Target, the CRISPR type III-B/RAMP module-associated protein Cmr5 from Desulfobacterales: MLKNQKYSDAVFFSINGLANEDKMTAKRYKSLCKRSGGIFRTVGLVQFVTFIEAKGKKEKHYAWLSEHLRTEMDKVGALKSKGTEDYLANIRRLNLPEYMQASRNMLTLLQWHKRIGEILIEGTADDTEGE

Starting antibody Fv, heavy (HC) and light (LC) variable domains: VH: EVQLVESGGGLVQPGGSLRLSCAASGFTDDSHQMHWVRQAPGKGLEWVAYIHPTFPETSYADSVKGRFTISADTSKNTAYLQMNSLRAEDTAVYYCARSFYDLEALLFFAFEYWGQGTLVTVSS VL: DIQMTQSPSSLSASVGDRVTITCRASQSVIFFLAWYQQKPGKAPKLLIYSASTLASGVPSRFSGSRSGTDFTLTISSLQPEDFATYYCQQQFRINRLTFGQGTKVEIK

Folding the sequences together gives this model.
């Protein structure tokens, strides 16, 4: 399997799994996917994951993205985790080369989330509160 | 040349078991994603099971869940369908099919490749 | 599950006729819909994917279209080799695929 196909497949399965979920929340998730790469580039890996996790405690579409990215990072072999606490702890323990590689891998996943979210989730959220 | 070849069909009594194989050759990608689709005599197509070995991911139609198990040996480019507790309504030609998607192109998600089918008959 | 309802279940037509087969999805599948042709004793053959794109080697008399959850396969001028059964299939949920029940096209 090509490297890009492994990443796109992982993201496709995450977003395809939303097909039975709340349609309004799915539209908010789509909007979040469109913005997430920009947020990530601004704040970097640790702050991005912390931000998404914190927002996810109150907002379902952030919780979806947090869990999707954690499981995708594990599936593609970029960063192993058993849950949220293990995930954050492992990110904090990365040395500089590992941190840079994990950051590149996360950005690749976020780019696929934007693209696949555009394809698989119809419509737009009139409510942008979940940014 | 791209080929999918099913084998392992035959006659079996209700409650019995069979294992079908689908050997793939000539594919240039290594996704190894594979489906089983069946067709009862005189009836339409029914999707049965799916495997993506990389993650891994599997899924089953409700009619076979708990009785059938899909698996793959990626080193042999072969998928398997273990069929247990067979019933008369499982009588069908079983096809393997390869789905693909190319998210770069966003143009195709379909079974381009099918095997020739293998007949499973469940009868007393 | 996403149910795919085809109509008609069968039709009779003459060579040269324009034939239209429809397929309705019980919920949105976007453009993730394929059409297959199957002749007796043979595996299905892909005709159209992504709702409207012809598969390689498929004659241009075949076309597909989408309007919301309604999909149409059209054969502009039916040929003798087109007498077959046609199935639609959604691949929106790639781990839970569903087919329409089929439409048999017979010689009049």
């Amino acid at each position: 399997m090509l490297k890009n196909q492994k990443y796109s497949d992982a993201v496709f399965f995450s977003i395809n799994g939303l097909a039975n979920e709340d349609k309004m929340t799915a539209k908010r998730y789509k909007s979040l996917c469109k913005r997430s790469g920009g947020i990530f580039r601004t704040v970097g890996l640790v702050q991005f994951v912390t931000f998404i996790e914190a927002k996810g405690k109150k907002e379902k579409h952030y919780a979806w993205l947090s869990e999707h990215l954690r499981t995708e990072m594990d599936k593609v072999g970029a960063l192993k985790s058993k849950g949220t606490e293990d995930y954050l702890a492992n990110i904090r323990r990365l040395n500089l080369p590992e941190y840079m590689q994990a950051s590149r891998n996360m950005l690749t996943l976020l780019q696929w989330h934007k693209r696949i979210g555009e394809i698989l989730i119809e419509g737009t959220a009139d409510d942008t509160e979940g940014e | 040349e791209v080929q999918l070849v099913e084998s392992g069909g035959g006659l079996v009594q209700p409650g019995g078991s069979l294992r079908l194989s689908c050997a793939a050759s000539g594919f240039t990608d290594d996704s190894h994603q594979m489906h089983w689709v069946r067709q009862a005599p005189g009836k339409g197509l029914e999707w049965v099971a799916y495997i993506h070995p990389t993650f891994p991911e599997t899924s089953y139609a409700d009619s076979v869940k708990g009785r059938f198990t899909i698996s793959a040996d990626t080193s042999k480019n072969t998928a398997y369908l273990q069929m247990n507790s067979l019933r008369a309504e499982d009588t069908a030609v079983y096809y393997c099919a390869r789905s693909f998607y190319d998210l770069e192109a966003l143009l195709f998600f379909a079974f381009e490749y099918w095997g020739q089918g293998t007949l499973v008959t469940v009868s007393s | 599950d996403i149910q795919m309802t085809q109509s008609p279940s069968s039709l009779s037509a003459s060579v040269g006729d324009r034939v239209t087969i429809t397929c309705r999805a019980s919920q949105s599948v976007i453009f993730f819909l394929a059409w297959y042709q199957q002749k007796p004793g043979k595996a299905p053959k892909l005709l159209i994917y992504s709702a409207s794109t012809l598969a390689s080697g498929v004659p241009s008399r075949f076309s597909g279209s989408r309007s919301g959850t309604d999909f149409t396969l059209t054969i502009s001028s039916l040929q003798p080799e087109d007498f077959a059964t046609y199935y639609c299939q959604q691949q929106f949920r790639i781990n839970r695929l569903t087919f329409g029940q089929g439409t048999k096209v017979e010689i009049k």

The site is a mostly helical face of Cmr5, where hydrophobic Phe12, Phe13, Trp112, Ile119 and Leu120 lie among charged Asp9, Lys75, Arg115 and Glu122. Binder residues are labeled HC or LC and numbered sequentially along each chain; unlabeled residues are the target's. All structures and outcomes come from computational prediction, not measurement. Each mutant is compared with the template, the best design so far.

## HC F55T, LC I94W

Modeling suggests that, upon HC F55T with LC I94W, the binder loses much of its affinity. In the template, HC Phe55 (CDR-H2) lies against Asp9, Ala10, Phe13 and Lys75, and LC Ile94 (CDR-L3) against Phe12 and Phe13. The mutant has no reliable binding mode. Threonine may cover too little surface, or tryptophan may crowd its neighbors.

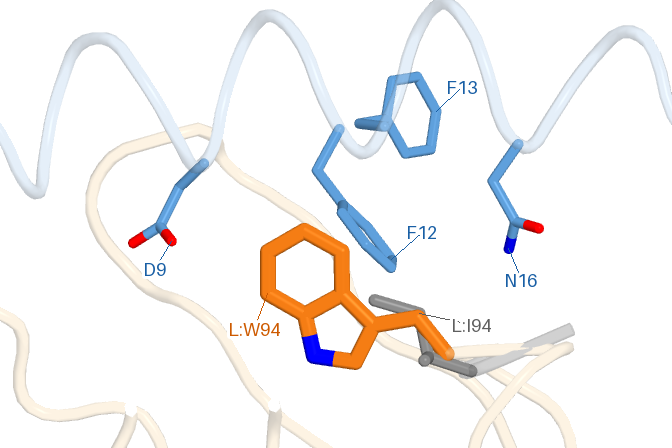
LC I94W near target Asp9, Phe12, Phe13 and Asn16, with the old side chain gray, the new one orange and target residues blue. Each close-up shows one of several predicted models, with close polar atoms joined by dashes; the text goes by what most predictions agree on, which may be fewer bonds.

## HC Y50I/T54S/Y101F

HC Y50I/T54S/Y101F is predicted to render the binder far less potent at binding Cmr5. HC Tyr50 normally touches Phe13, HC Thr54 touches Met1, and HC Tyr101 hydrogen-bonds to Asp9. The substitutions remove a ring, a methyl and a hydroxyl, respectively, but with no dependable complex to inspect, none can be singled out.

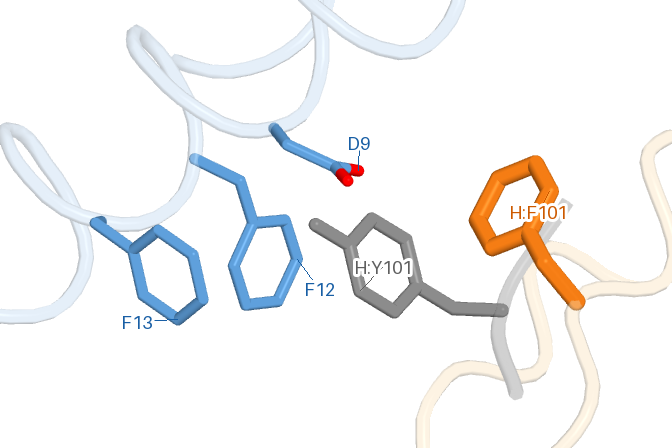
HC Y101F, overlaid on the template's pose, near target Asp9, Phe12 and Phe13.

## HC H52Y

Of the template and the HC H52Y mutant, the better predicted binder is the mutant. HC His52 in CDR-H2 hydrogen-bonds to Asp9 and rests on Phe13. Tyrosine does both and also packs against Asp9, while HC Thr54 and HC Phe55 pick up Lys6. The larger ring probably seats the loop more snugly without giving up the polar contact. This becomes the template.

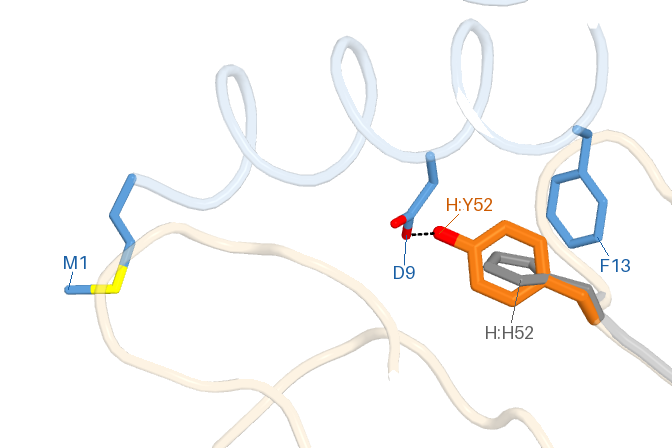
HC H52Y with target Met1, Asp9 and Phe13.

## HC F55L, LC I30R

Upon HC F55L with LC I30R, the modeled affinity falls. HC Leu55 keeps Asp9, Ala10 and Phe13 but misses Lys6 and Lys75. In CDR-L1, LC Arg30 trades isoleucine's packing on Leu120 for hydrogen bonds to the backbone of Glu118 and Ile119. Lost nonpolar contact at either position could outweigh those bonds.

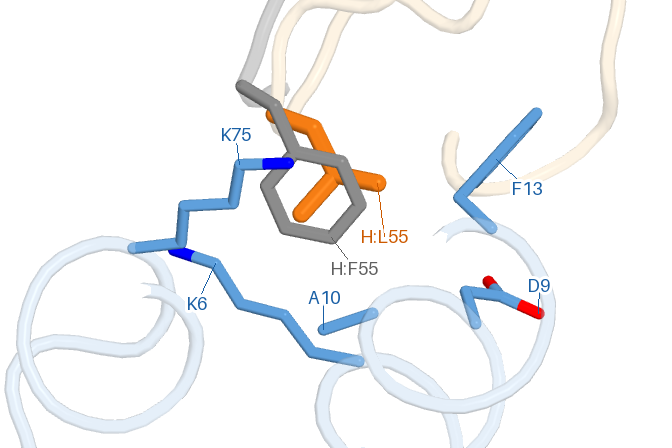
HC F55L with target Lys6, Asp9, Ala10, Phe13 and Lys75.

## HC F55Y

HC F55Y is expected to make the binder much less potent at binding its target, and no convincing complex emerges. The only addition is a hydroxyl, on a ring surrounded by Lys6, Asp9, Ala10, Phe13 and Lys75. That niche probably lacks either room for the hydroxyl or a well-placed partner for it.

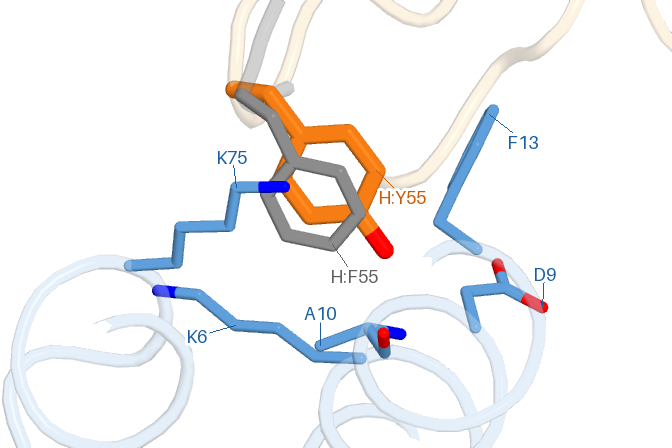
HC F55Y near target Lys6, Asp9, Ala10, Phe13 and Lys75.

## LC I30H/I94T

Between the template and LC I30H/I94T, the better predicted binder is the template, by a wide margin. LC Ile30 contacts Leu120 and Glu122, while LC Ile94 contacts Phe12, Phe13 and Asn16. The mutant cannot be placed with confidence. Both substitutions put polar groups against hydrophobic surface, a plausible cost, though their shares are unknown.

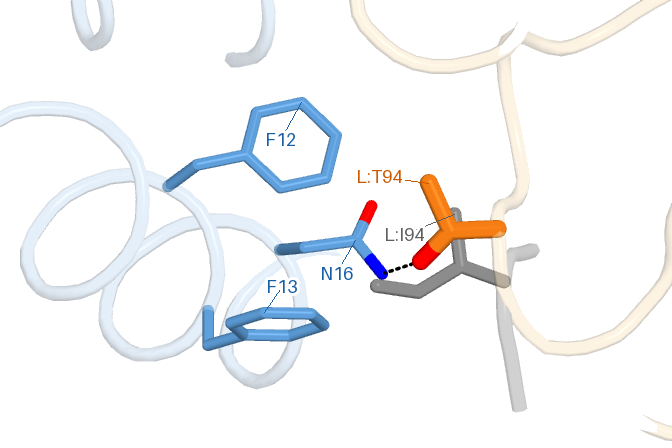
LC I94T near target Phe12, Phe13 and Asn16.

## HC F108Y, LC F32L/N95R

Modeling suggests that the binder gains affinity upon HC F108Y with LC F32L/N95R. Neither HC Phe108 (CDR-H3) nor LC Asn95 (CDR-L3) has a consistent target contact. Now HC Tyr108 hydrogen-bonds to Asp9 and packs against it and Phe12, while LC Arg95 reaches the Phe13 backbone. LC Leu32 only grazes Leu120, where phenylalanine covered Ile119 and Leu120. The new contacts may more than repay that loss, although no substitution is tested alone. All three carry forward.

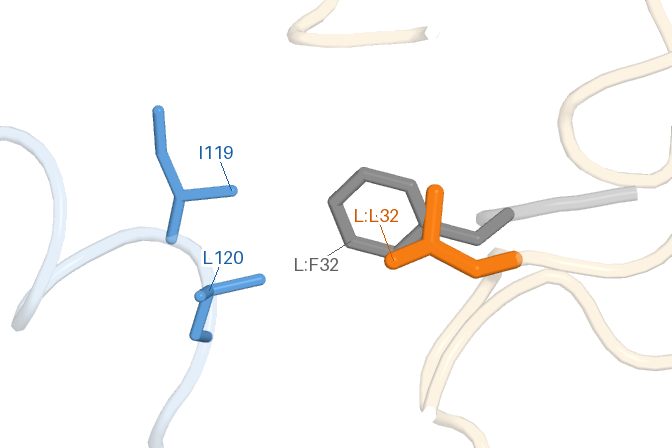
LC F32L with target Ile119 and Leu120.

## LC R93L

LC R93L leaves the binder neither more nor less potent in predicted binding. In this template, LC Arg93 merely brushes Asn16 and Asn20. Leucine settles against Asn20, but LC Phe92 loses that contact, which looks like an even exchange. The template keeps arginine.

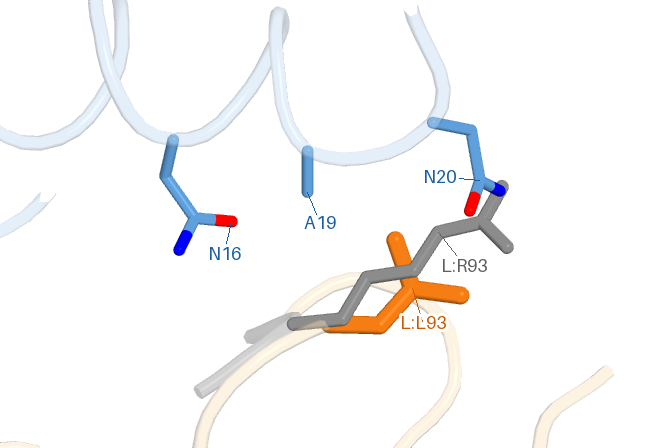
LC R93L with target Asn16, Ala19 and Asn20.

## HC S31D/F55L

Of the template and HC S31D/F55L, the template is expected to bind better. HC Asp31 in CDR-H1 skims Gln5, where serine had no lasting contact. HC Leu55 retains phenylalanine's partners this time, but contacts slip elsewhere: HC Thr54 with Lys6, HC Phe109 with Phe13, and LC Phe92 with Asn20. Leucine appears in two weaker mutants, making it a suspect, though never in isolation.

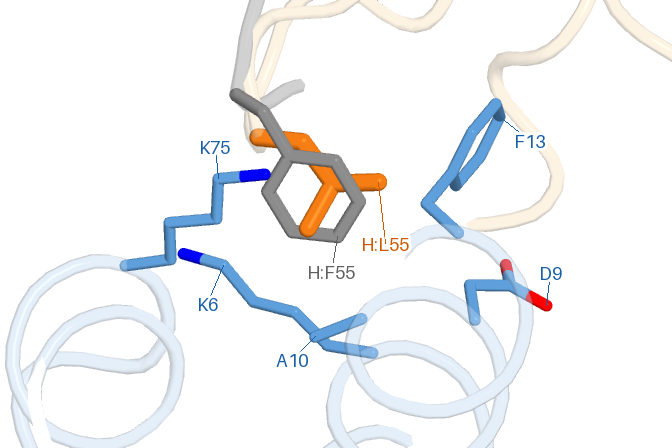
HC F55L beside target Lys6, Asp9, Ala10, Phe13 and Lys75.

## HC Y101L

Upon HC Y101L, the binder retains its modeled affinity. By now, HC Tyr101 in CDR-H3 leans on Gln5 and hydrogen-bonds to Ser8. Leucine keeps only the Gln5 contact, so neither the ring nor its hydroxyl seems essential in this background. The template is unchanged.

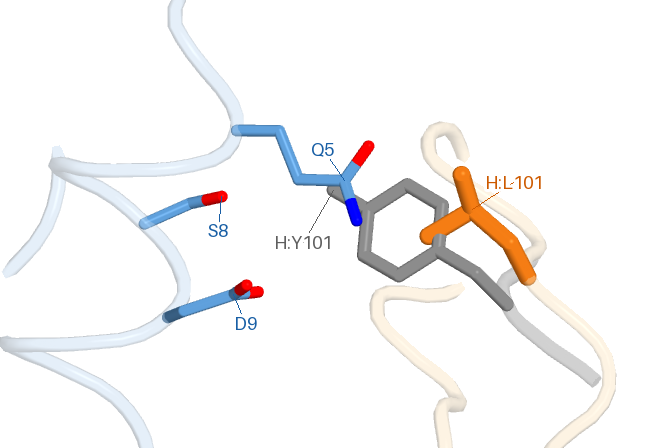
HC Y101L with target Gln5, Ser8 and Asp9.

## LC I94F

LC I94F makes the binder no more or less potent at binding, as predicted. Phenylalanine meets Phe12, Phe13 and Asn16 just as isoleucine does, though the backbone hydrogen bond to Asn16 disappears. The patch apparently accepts either hydrophobic shape, so bulk alone need not be harmful here. Isoleucine stays.

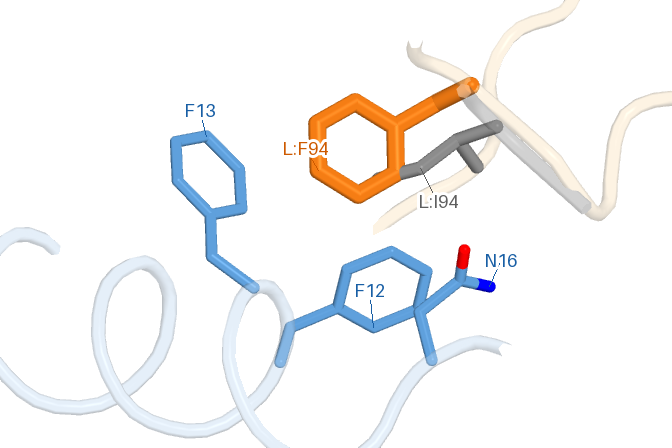
LC I94F with target Phe12, Phe13 and Asn16.

## HC F55H

Between the template and HC F55H, the stronger computed binder is the template. Histidine still touches Ala10, Phe13 and Lys75 and adds a hydrogen bond to Lys75, but loses Asp9. HC Thr54 also leaves Lys6, and LC Phe31 leaves Ile119. Taken with tyrosine, this suggests the niche prefers a nonpolar ring of phenylalanine's size to extra hydrogen bonding.

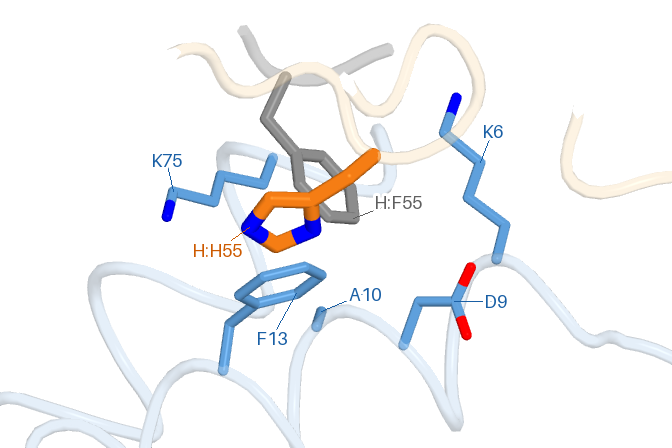
HC F55H with target Lys6, Asp9, Ala10, Phe13 and Lys75.

## HC Y52R/L103T, LC F31L

Modeling suggests that HC Y52R/L103T with LC F31L costs the binder affinity. HC Arg52 turns tyrosine's hydrogen bond with Asp9 into a salt bridge and still touches Phe13. However, HC Thr103 meets Gln5 instead of leucine's partner Trp112, and LC Leu31 gives up phenylalanine's hold on Ile119. HC Phe55 and HC Phe109 both lose Phe13. The salt bridge and new HC Tyr101 contacts with Ser8 and Phe12 probably cannot offset so much lost packing.

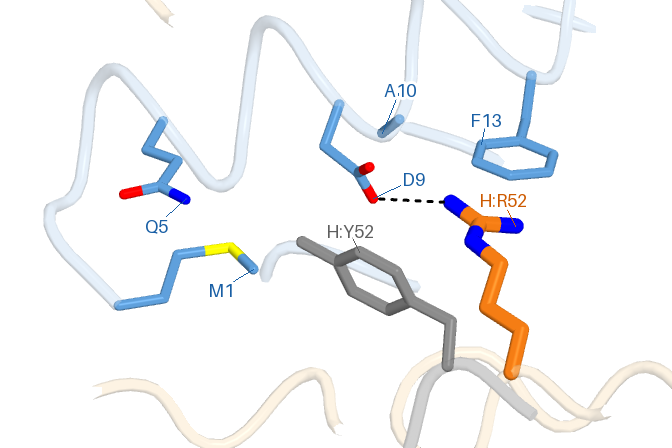
HC Y52R with target Met1, Gln5, Asp9, Ala10 and Phe13.

## HC Q33I/Y101I

HC Q33I/Y101I is predicted to render the binder more potent at binding Cmr5. HC Ile33 in CDR-H1 lightly touches Phe13, where glutamine had no regular contact. HC Ile101 drops tyrosine's bond to Ser8, packs against Phe12 and hydrogen-bonds to Gln5 through its own backbone. HC Leu103 gains Ile116, and HC Tyr108 gains Ile119. Since leucine at HC 101 was neutral, the benefit may come from isoleucine's branching, from HC Ile33, or from both. Both are kept.

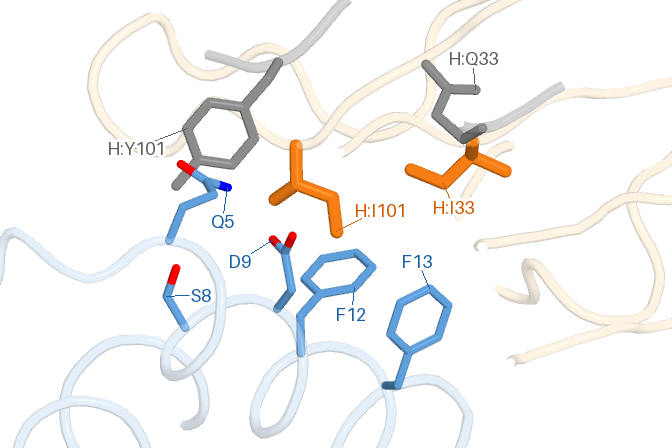
HC Q33I/Y101I with target Gln5, Ser8, Asp9, Phe12 and Phe13.

## What the predictions favor

The best design carries HC Q33I/H52Y/Y101I/F108Y and LC F32L/N95R. Its interface is modeled confidently, and its predicted binding is far better than the starting Fv's.

Final sequence: VH: EVQLVESGGGLVQPGGSLRLSCAASGFTDDSHIMHWVRQAPGKGLEWVAYIYPTFPETSYADSVKGRFTISADTSKNTAYLQMNSLRAEDTAVYYCARSFIDLEALLYFAFEYWGQGTLVTVSS VL: DIQMTQSPSSLSASVGDRVTITCRASQSVIFLLAWYQQKPGKAPKLLIYSASTLASGVPSRFSGSRSGTDFTLTISSLQPEDFATYYCQQQFRIRRLTFGQGTKVEIK

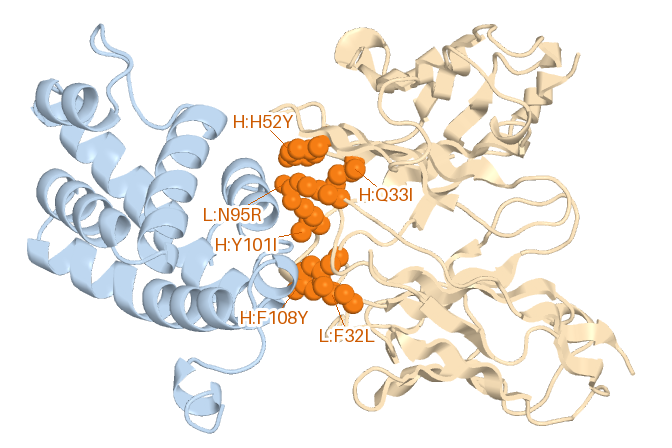
The final complex, with the target pale blue, the binder pale orange and side chains that differ from the start as orange spheres.

The predictions favor broad hydrophobic and aromatic coverage of Phe12 and Phe13. The clearest preferences are phenylalanine at HC 55 and tyrosine at HC 52, which also hydrogen-bonds to Asp9. HC Tyr50, HC Tyr108 and HC Phe109 complete that coverage, along with isoleucine or phenylalanine at LC 94 and an aliphatic residue at HC 101. LC 93 accepts arginine or leucine.

On the neighboring patch, the favored design keeps HC Leu103 against Trp112 and Ile116, LC Phe31 against Ile119, and LC Ile30 against Leu120. Around these contacts, HC Glu57 pairs with Lys75, LC Arg66 pairs with Glu122, and LC Arg95 bonds to the Phe13 backbone, though none is tested individually.

Avoid tyrosine or histidine at HC 55, and be wary of leucine or threonine there. Polar replacements at LC 30, LC 94 and HC 103 also look risky, on evidence from combined substitutions only. In these models, a new hydrogen bond or salt bridge is generally a poor trade for lost hydrophobic packing.